# A nanobody against the ATP synthase epsilon chain

The target is the ATP synthase epsilon chain from Planctomycetota: MAQSTYNLDVITPEKIVYSKEVTALVAHGTSGHLGVLAHHTPLVTSLEPGPFKITEPGEKVVTMTLGGGFMEVRGNKVVVLADSVEEQ

The starting binder is a 121-residue nanobody: EVQLVESGGGLVQPGGSLRLSCAASGSIDNVVATAWYRQAPGKGRELVAGIFSAGYKAYADSVKGRFTISRDNAKNTLYLQMNSLRPEDTAVYYCAFILESPDGHHLEMYWGQGTLVTVSS

In silico complex, binder last:
């Protein structure tokens, strides 16, 4: 059974802090929690400061704390422009 | 290789307007995102507005309805129209271009040196 993935890039003014294929993410948008799986419909949203949860292939979970930002989902790619990132 | 030059900052009274420009030199292909950040004295850098690859735009809540981001692809220039300016908008404003390498394996980030906007009576 193939696991559907997409590319996730998380970018701060200082560096690109994350750049991998992932299976899911959960972020805090301005209207609440947002889950993104592979092949999600296109969207752009603001992100509130807070937890940003990533699920990698094999069900490995990575969590980081964003200082706020913007996220675009399009074409099986997700790009996050963040103010800051705090590693957990 | 890519150089960004910001302009348009200055001193303006509350309620005034400014238009910032960010001119990019070099070949601007495979743009993933373009954005304006700002940094107020004694504070961290804050994302203000962005344009993503499909032309979608996003704004920080603090500037929504007052600021407009736009891009002229023919001139490789990013703009920020700032209306109804307030003292809390005082900051150095930075533009950023984020490009994907031709092979799709890397992102490259380019930053300007910043332009100062001061909103004061």
């Amino acid at each position: 059974m193939a696991q559907s993935t997409y590319n996730l890039d998380v970018i701060t003014p200082e560096k690109i802090v994350y750049s991998k294929e992932v299976t899911a993410l959960v972020a805090h948008g301005t209207s609440g929690h947002l889950g993104v799986l592979a092949h999600h419909t296109p969207l752009v949203t603001s992100l509130e400061p807070g937890p940003f949860k990533i699920t990698e292939p094999g069900e490995k979970v990575v969590t980081m704390t964003l200082g706020g930002g913007f996220m675009e989902v399009r074409g099986n790619k997700v790009v996050v422009l963040a103010d800051s990132v705090e590693e957990q | 290789e890519v150089q960004l030059v910001e302009s348009g900052g200055g001193l303006v009274q509350p309620g005034g307007s400014l238009r910032l420009s960010c001119a990019a030199s070099g070949s601007i292909d495979n743009v993933v995102a373009t954005a304006w950040y700002r940094q107020a004295p004694g504070k961290g850098r804050e994302l203000v507005a962005g344009i993503f690859s499909a032309g979608y735009k996003a704004y920080a809540d603090s500037v929504k309805g007052r600021f407009t981001i736009s891009r002229d692809n023919a001139k490789n220039t990013l703009y920020l129209q700032m209306n109804s300016l307030r003292p809390e908008d005082t900051a150095v404003y930075y533009c950023a271009f984020i490009l994907e390498s031709p092979d799709g394996h890397h992102l490259e980030m380019y930053w300007g040196q910043g332009t100062l906007v001061t909103v004061s009576s």

The site lies mostly on the target's strands. Nonpolar V44, F70, V79 and L81 face the binder's CDR2 and its neighbours, I11 and I16 face CDR3, and the loop residue P13 meets the framework. Target D9, E72, R74 and K77 add charge. Numbering is sequential along each chain, with no antibody scheme.

Every structure and binding outcome here is a computer prediction, not a laboratory observation. Each step alters the parent, meaning the best design so far.

## The charged rim

In step 1, A58→V + E100→R is predicted to leave binding about unchanged. In CDR2, valine touches target F70 as alanine does. In CDR3, E100 forms a salt bridge with target K77, whereas arginine pairs with target D9 and hydrogen-bonds to N7. It also sits near the like charge of K77, which may offset those gains.

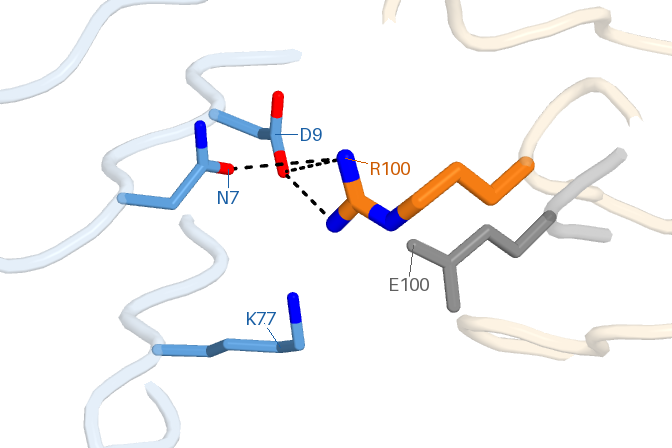
E100→R beside target N7, D9 and K77, with the old side chain gray, the new one orange and target residues blue. These views use one predicted model apiece and draw its polar contacts as dashes; the description keeps to bonds found in a majority of the models.

In step 2, the binder with A54→G + M109→L is a comparable predicted hit to the parent. Glycine in CDR2 trades contact with target R74 for a backbone hydrogen bond to E72. Leucine in CDR3 keeps target I11 and K15 but loses I16.

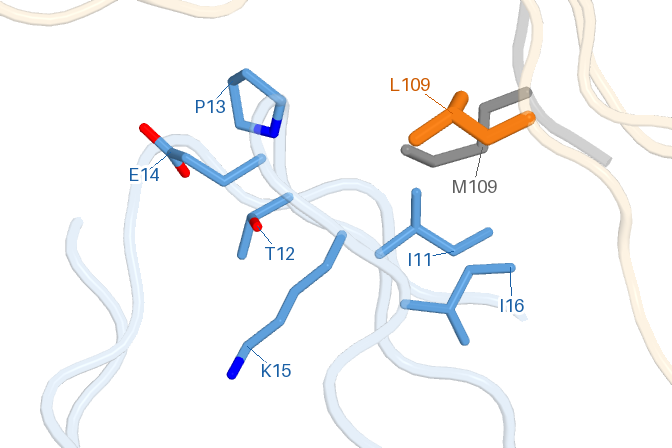
M109→L along the target stretch from I11 to I16.

In step 3, S53→A is expected to leave affinity intact. Either side chain only grazes target E72 and R74, so this CDR2 hydroxyl seems dispensable.

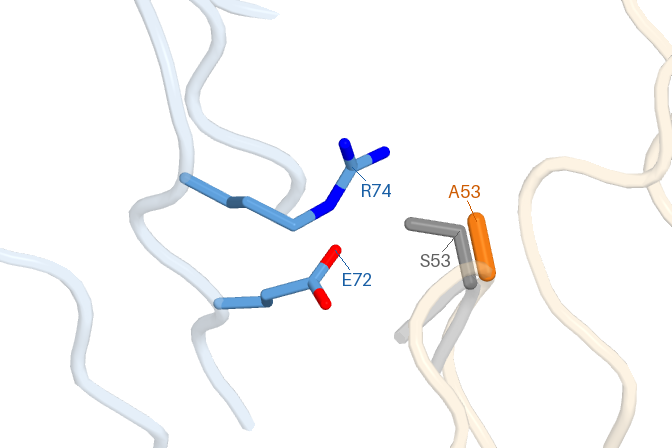
S53→A near target E72 and R74.

## CDR2 and the nonpolar patch

In step 4, the A33→T + G50→Y + F52→W form is predicted to grip far less tightly. The parent's F52 nestles among target V44, F70, E72, V79 and L81, while binder A33 and G50 skim L81 and F70 respectively. All three grow, so crowding is plausible, but the model finds no reliable pose to inspect.

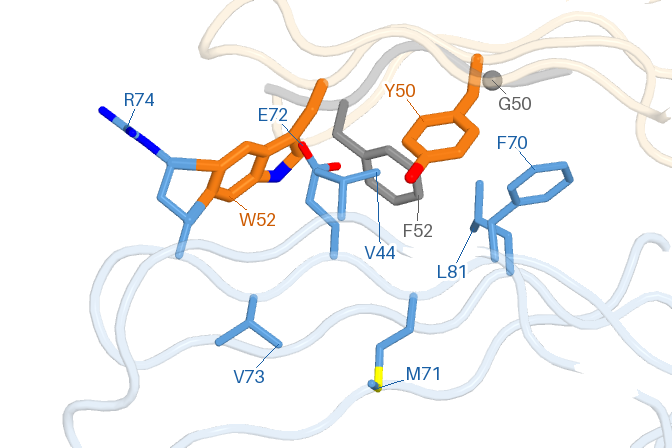
F52→W and G50→Y with target V44, F70, E72 and L81.

In step 5, F52→K + Y59→Q is predicted to reduce affinity sharply, again without a trustworthy pose. Lysine would bring charge into a largely nonpolar patch, which is usually costly. Binder Y59 bonds to target S46 through its backbone, which glutamine retains, but its replacement may matter too.

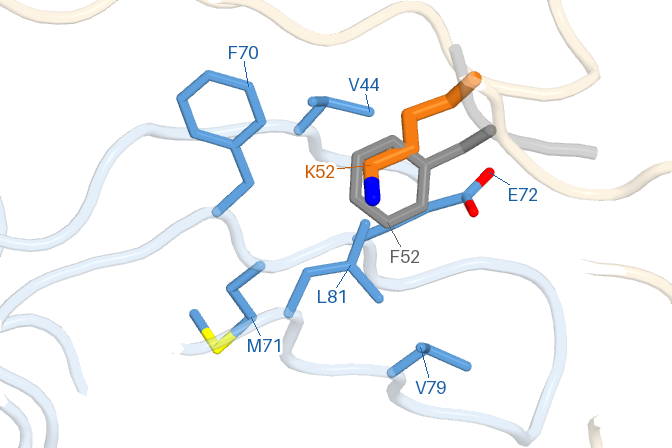
F52→K with target V44, F70, V79 and L81.

In step 6, F52→L + Y56→E weakens predicted binding. Leucine reaches target V44, E72 and L81 but misses F70 and V79, suggesting that it underfills the ring's space. Glutamate still touches target V44, though it suits that greasy neighbour less than tyrosine does. New hydrogen bonds from binder S53 to target E72 do not rescue the design.

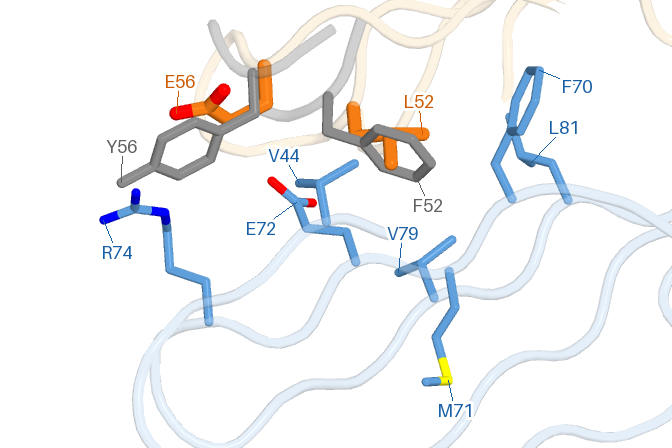
F52→L and Y56→E with target V44, F70, E72 and V79.

In step 7, the binder with T34→M + A58→F + L107→I is a similar predicted hit to the parent. Position 34 makes no lasting target contact either way. F58 adds target L81 to its contact with F70, and I107 in CDR3 stays by target D9 while swapping I11 for I16. Binder W111 loses its hydrogen bond to target P13, so gains and losses may cancel.

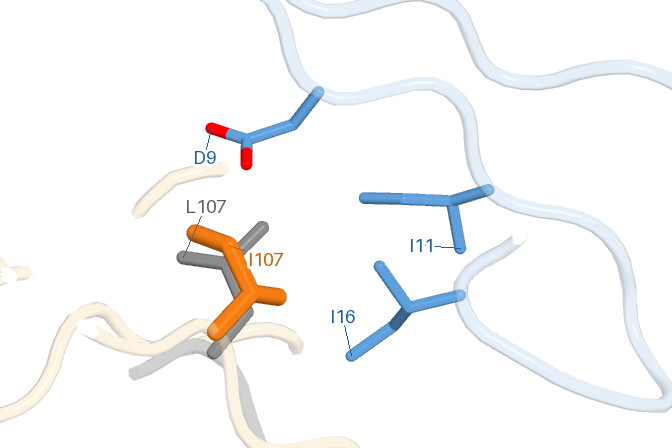
L107→I with target D9, I11 and I16.

## Where CDR2 and CDR3 meet the strands

In step 8, S53→P + I98→T is expected to lower affinity. Proline, like serine, hardly reaches target E72 and R74, and threonine in CDR3 still touches target I11. The contacts explain little; proline may constrain the loop, or threonine may offer I11 too little nonpolar surface.

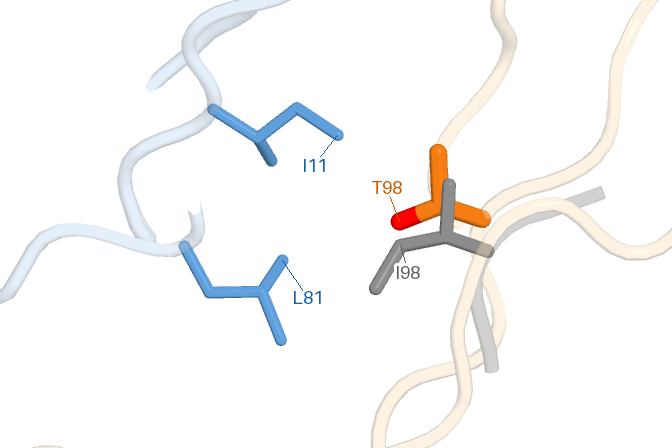
I98→T with target I11 and L81.

In step 9, the F52→H + Y59→V + E100→D form has a far looser predicted grip and cannot be placed with confidence. Histidine puts a smaller, polar ring at the nonpolar patch, and aspartate shortens the reach toward target K77. Valine might disturb the backbone bond to target S46. Any of them could contribute.

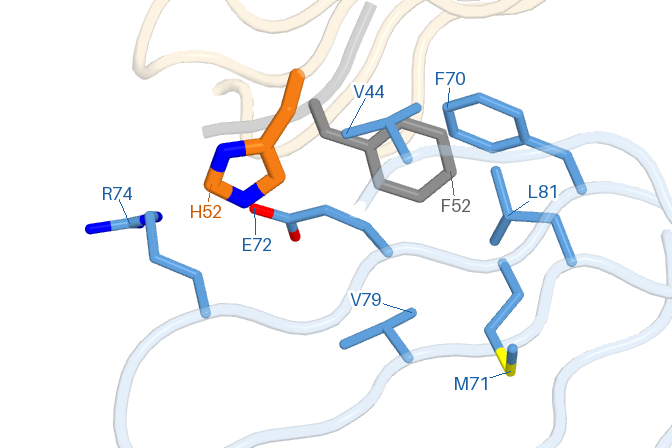
F52→H with target V44, F70, V79 and L81.

In step 10, E100→R + M109→I is predicted to reduce affinity. Arginine again pairs with target D9 while pressing close to K77, and isoleucine keeps target I11 and I16 but loses K15. Since E100→R is tolerated in step 1, suspicion falls on isoleucine's branching near the backbone, though this change is not isolated.

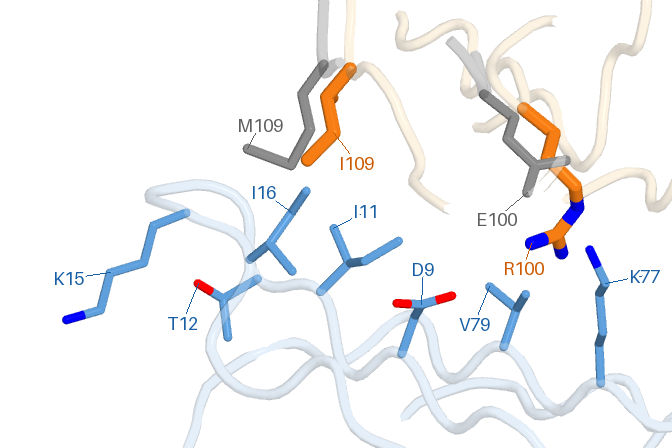
M109→I and E100→R with target D9, I11, K15, I16 and K77.

In step 11, F52→L + I98→T weakens modelled binding. Leucine now retains only target E72 and L81, while threonine stays against I11. Binder S53 and A54 gain hydrogen bonds to target E72, which again appear to be a poor substitute for nonpolar packing.

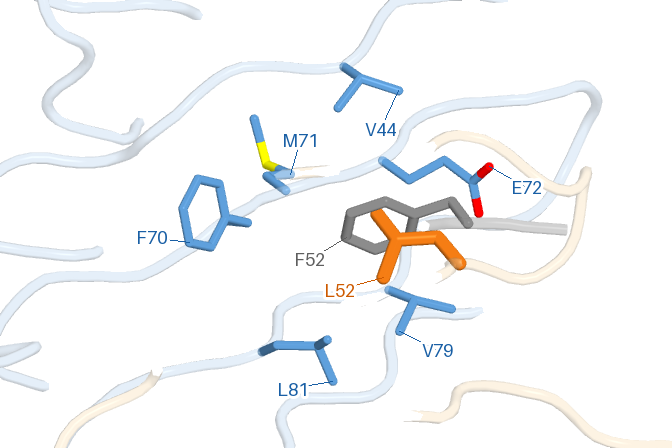
F52→L with target V44, F70, E72, V79 and L81.

In step 12, the binder with S53→T + I98→W is a weaker predicted hit. Threonine gains a hydrogen bond to target E72, and tryptophan extends from target I11 to L81. These added contacts do not explain the decline, though the bulky ring may fit awkwardly.

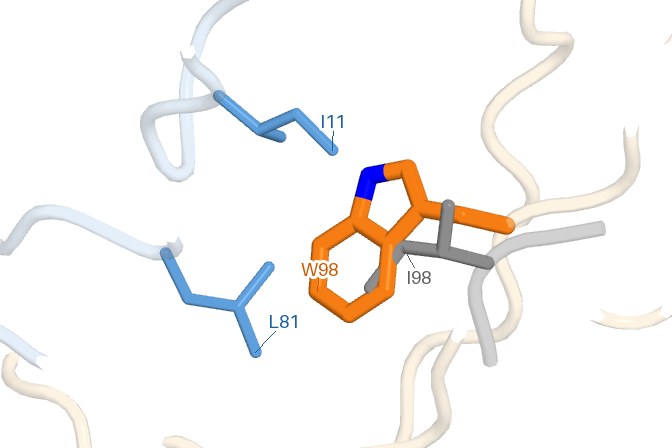
I98→W with target I11 and L81.

In step 13, G50→P + F52→G is expected to lower affinity. Proline settles against target F70, which G50 only brushes, but glycine at 52 keeps just a faint touch on target E72. Emptying the ring's space probably costs more than proline returns.

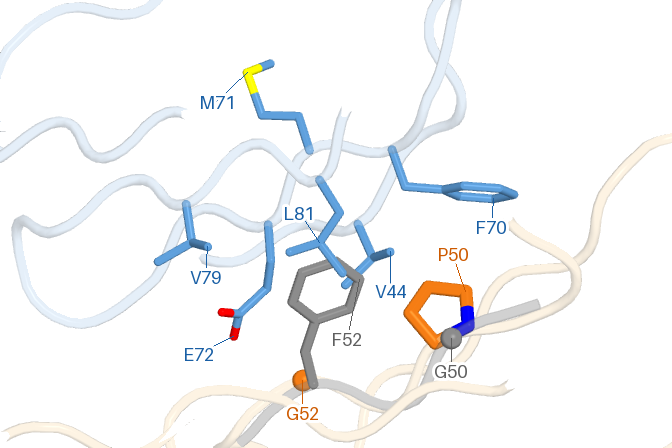
F52→G and G50→P with target V44, F70, V79 and L81.

## The loops around the periphery

In step 14, the V32→R form is predicted to grip about as tightly as the parent. In CDR1, arginine keeps valine's contact with target V79 and adds a salt bridge to E72 and a hydrogen bond to the K77 backbone. Repulsion from target R74 and K77 may cancel the benefit.

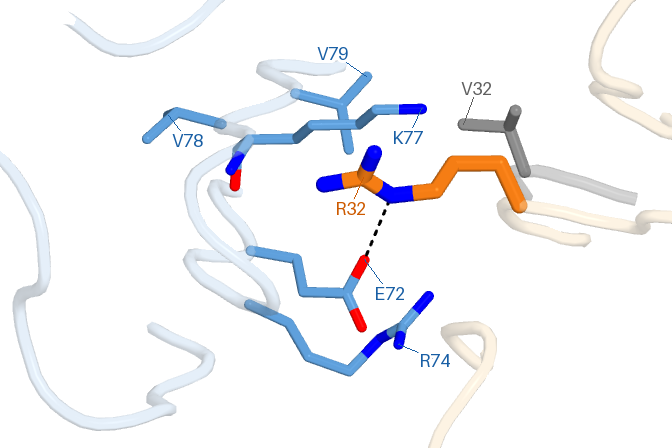
V32→R with target E72, R74, K77 and V79.

In step 15, S53→A + H106→R is predicted to preserve affinity. Alanine again lies at the fringe of target E72 and R74, and neither residue at CDR3 position 106 engages the target steadily.

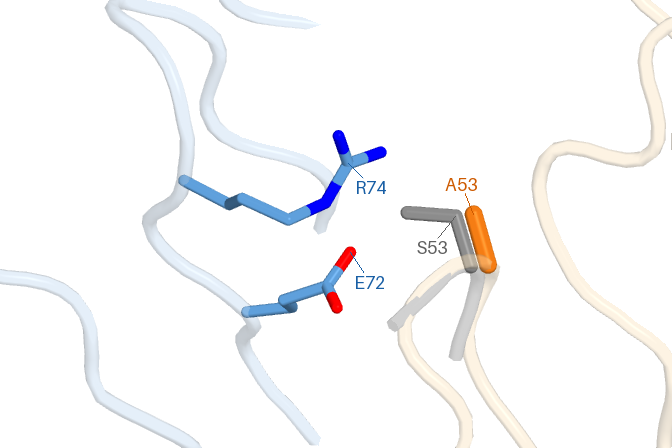
S53→A beside target E72 and R74.

In step 16, A54→G + E100→R + E108→Y strengthens predicted binding, and this design becomes the parent. Glycine exchanges contact with target R74 for a backbone bond to E72, and arginine switches the salt bridge from target K77 to D9, though K77 remains close. Binder F52 also gains target M71. CDR3 position 108 has no steady contact before or after, so any effect there is presumably indirect. No single change can take the credit.

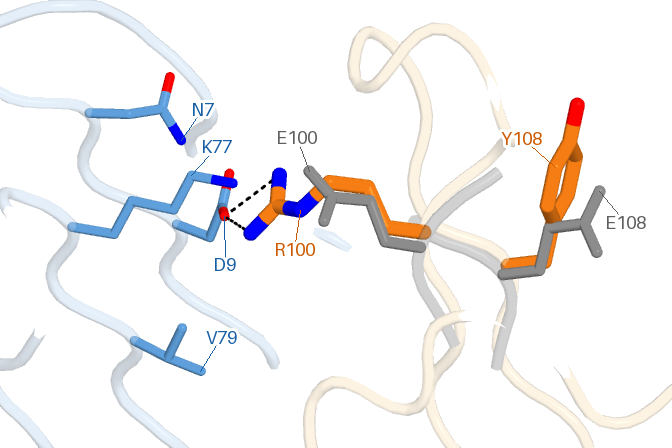
E100→R and E108→Y with target N7, D9, K77 and V79.

In step 17, the binder with A58→V is a stronger predicted hit and is carried forward. Valine's extra methyl groups may fit target F70 more snugly, but the contacts do not settle this: both residues touch F70, and binder L47 loses contacts. The same change appears in step 1 without a net gain, so context seems to matter.

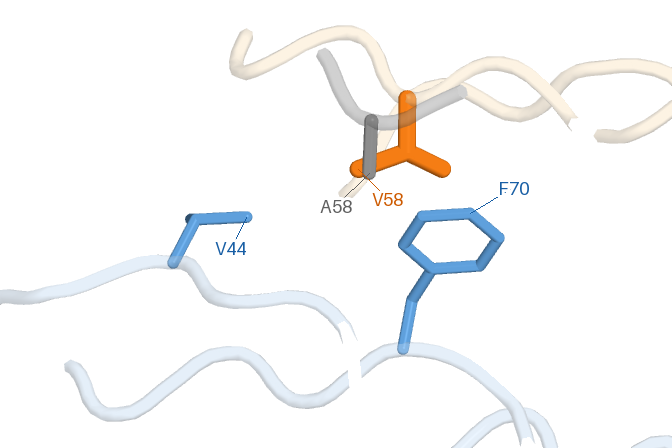
A58→V with target V44 and F70.

In step 18, S53→A + L107→T is expected to raise affinity, and both changes are kept. Alanine gives up the hydrogen bonds that S53 makes to target E72 and R74 in this parent. Threonine loses leucine's contact with target I11, stays against D9 and I16, and adds a hydrogen bond to D9. A hydroxyl plausibly suits that acidic neighbour, although the two changes are not separated here.

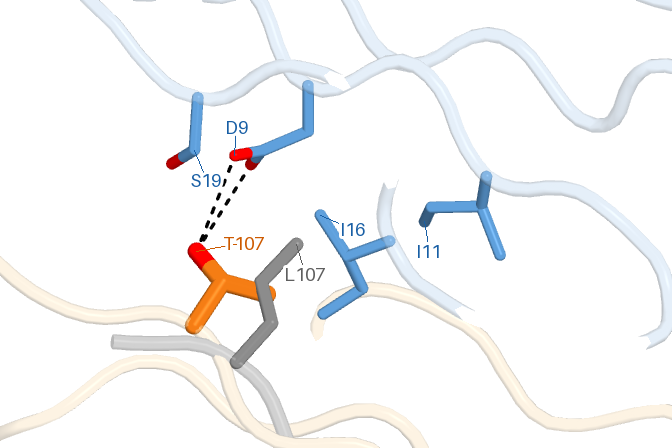
L107→T with target D9, I11, I16 and S19.

In step 19, the V32→L + M109→L form is predicted to grip more tightly and becomes the parent. L32 continues to touch target V79, while L109 keeps target K15 and I16 but releases I11. Binder R100 leaves target K77 and hydrogen-bonds to N7, and the A53 backbone bonds to target E72. Relief of charge repulsion may contribute, but neither leucine is tested alone.

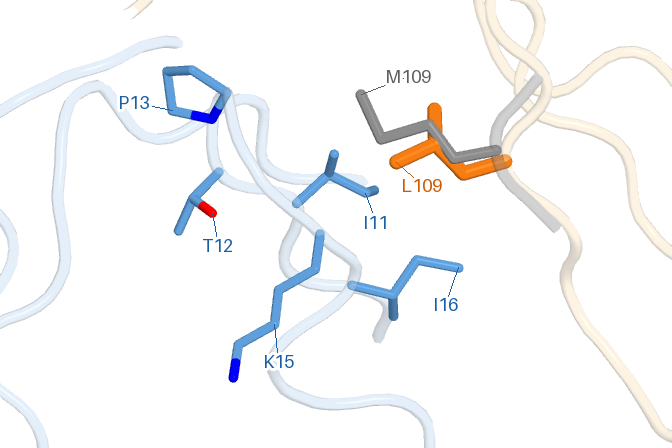
M109→L with target I11, P13, K15 and I16.

## The whole interface

The best design overall combines steps 16 to 19 and is predicted to bind far better than the start, with a confidently modelled interface: EVQLVESGGGLVQPGGSLRLSCAASGSIDNVLATAWYRQAPGKGRELVAGIFAGGYKVYADSVKGRFTISRDNAKNTLYLQMNSLRPEDTAVYYCAFILRSPDGHHTYLYWGQGTLVTVSS

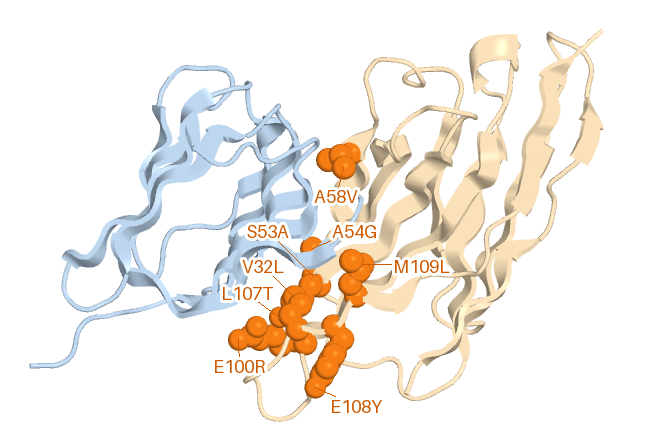
The final complex, with the target pale blue, the binder pale orange and side chains that differ from the start as orange spheres.

The predictions favor a nonpolar centre, with binder F52 among target V44, F70, V79 and L81. Every design replacing it fares worse, although each carries other changes too. Around it, they favor valine at 58 against target F70, leucine at 32 against V79 and isoleucine at 98 against I11. Binder Y56 covers target V44, and framework Y37, R45 and W111 rest against target P13.

At the rim, the favored combination has small residues at binder 53 and 54, whose backbones bond to target E72. R100 and T107 engage target D9, and L109 lies along target K15 and I16.

The predictions argue against added bulk at binder 50 and 52 together, polar or undersized residues at 52, and threonine or tryptophan at 98. Positive charge close to target R74 or K77 also calls for caution, and extra hydrogen bonds at the rim do not appear to repay lost packing at the centre.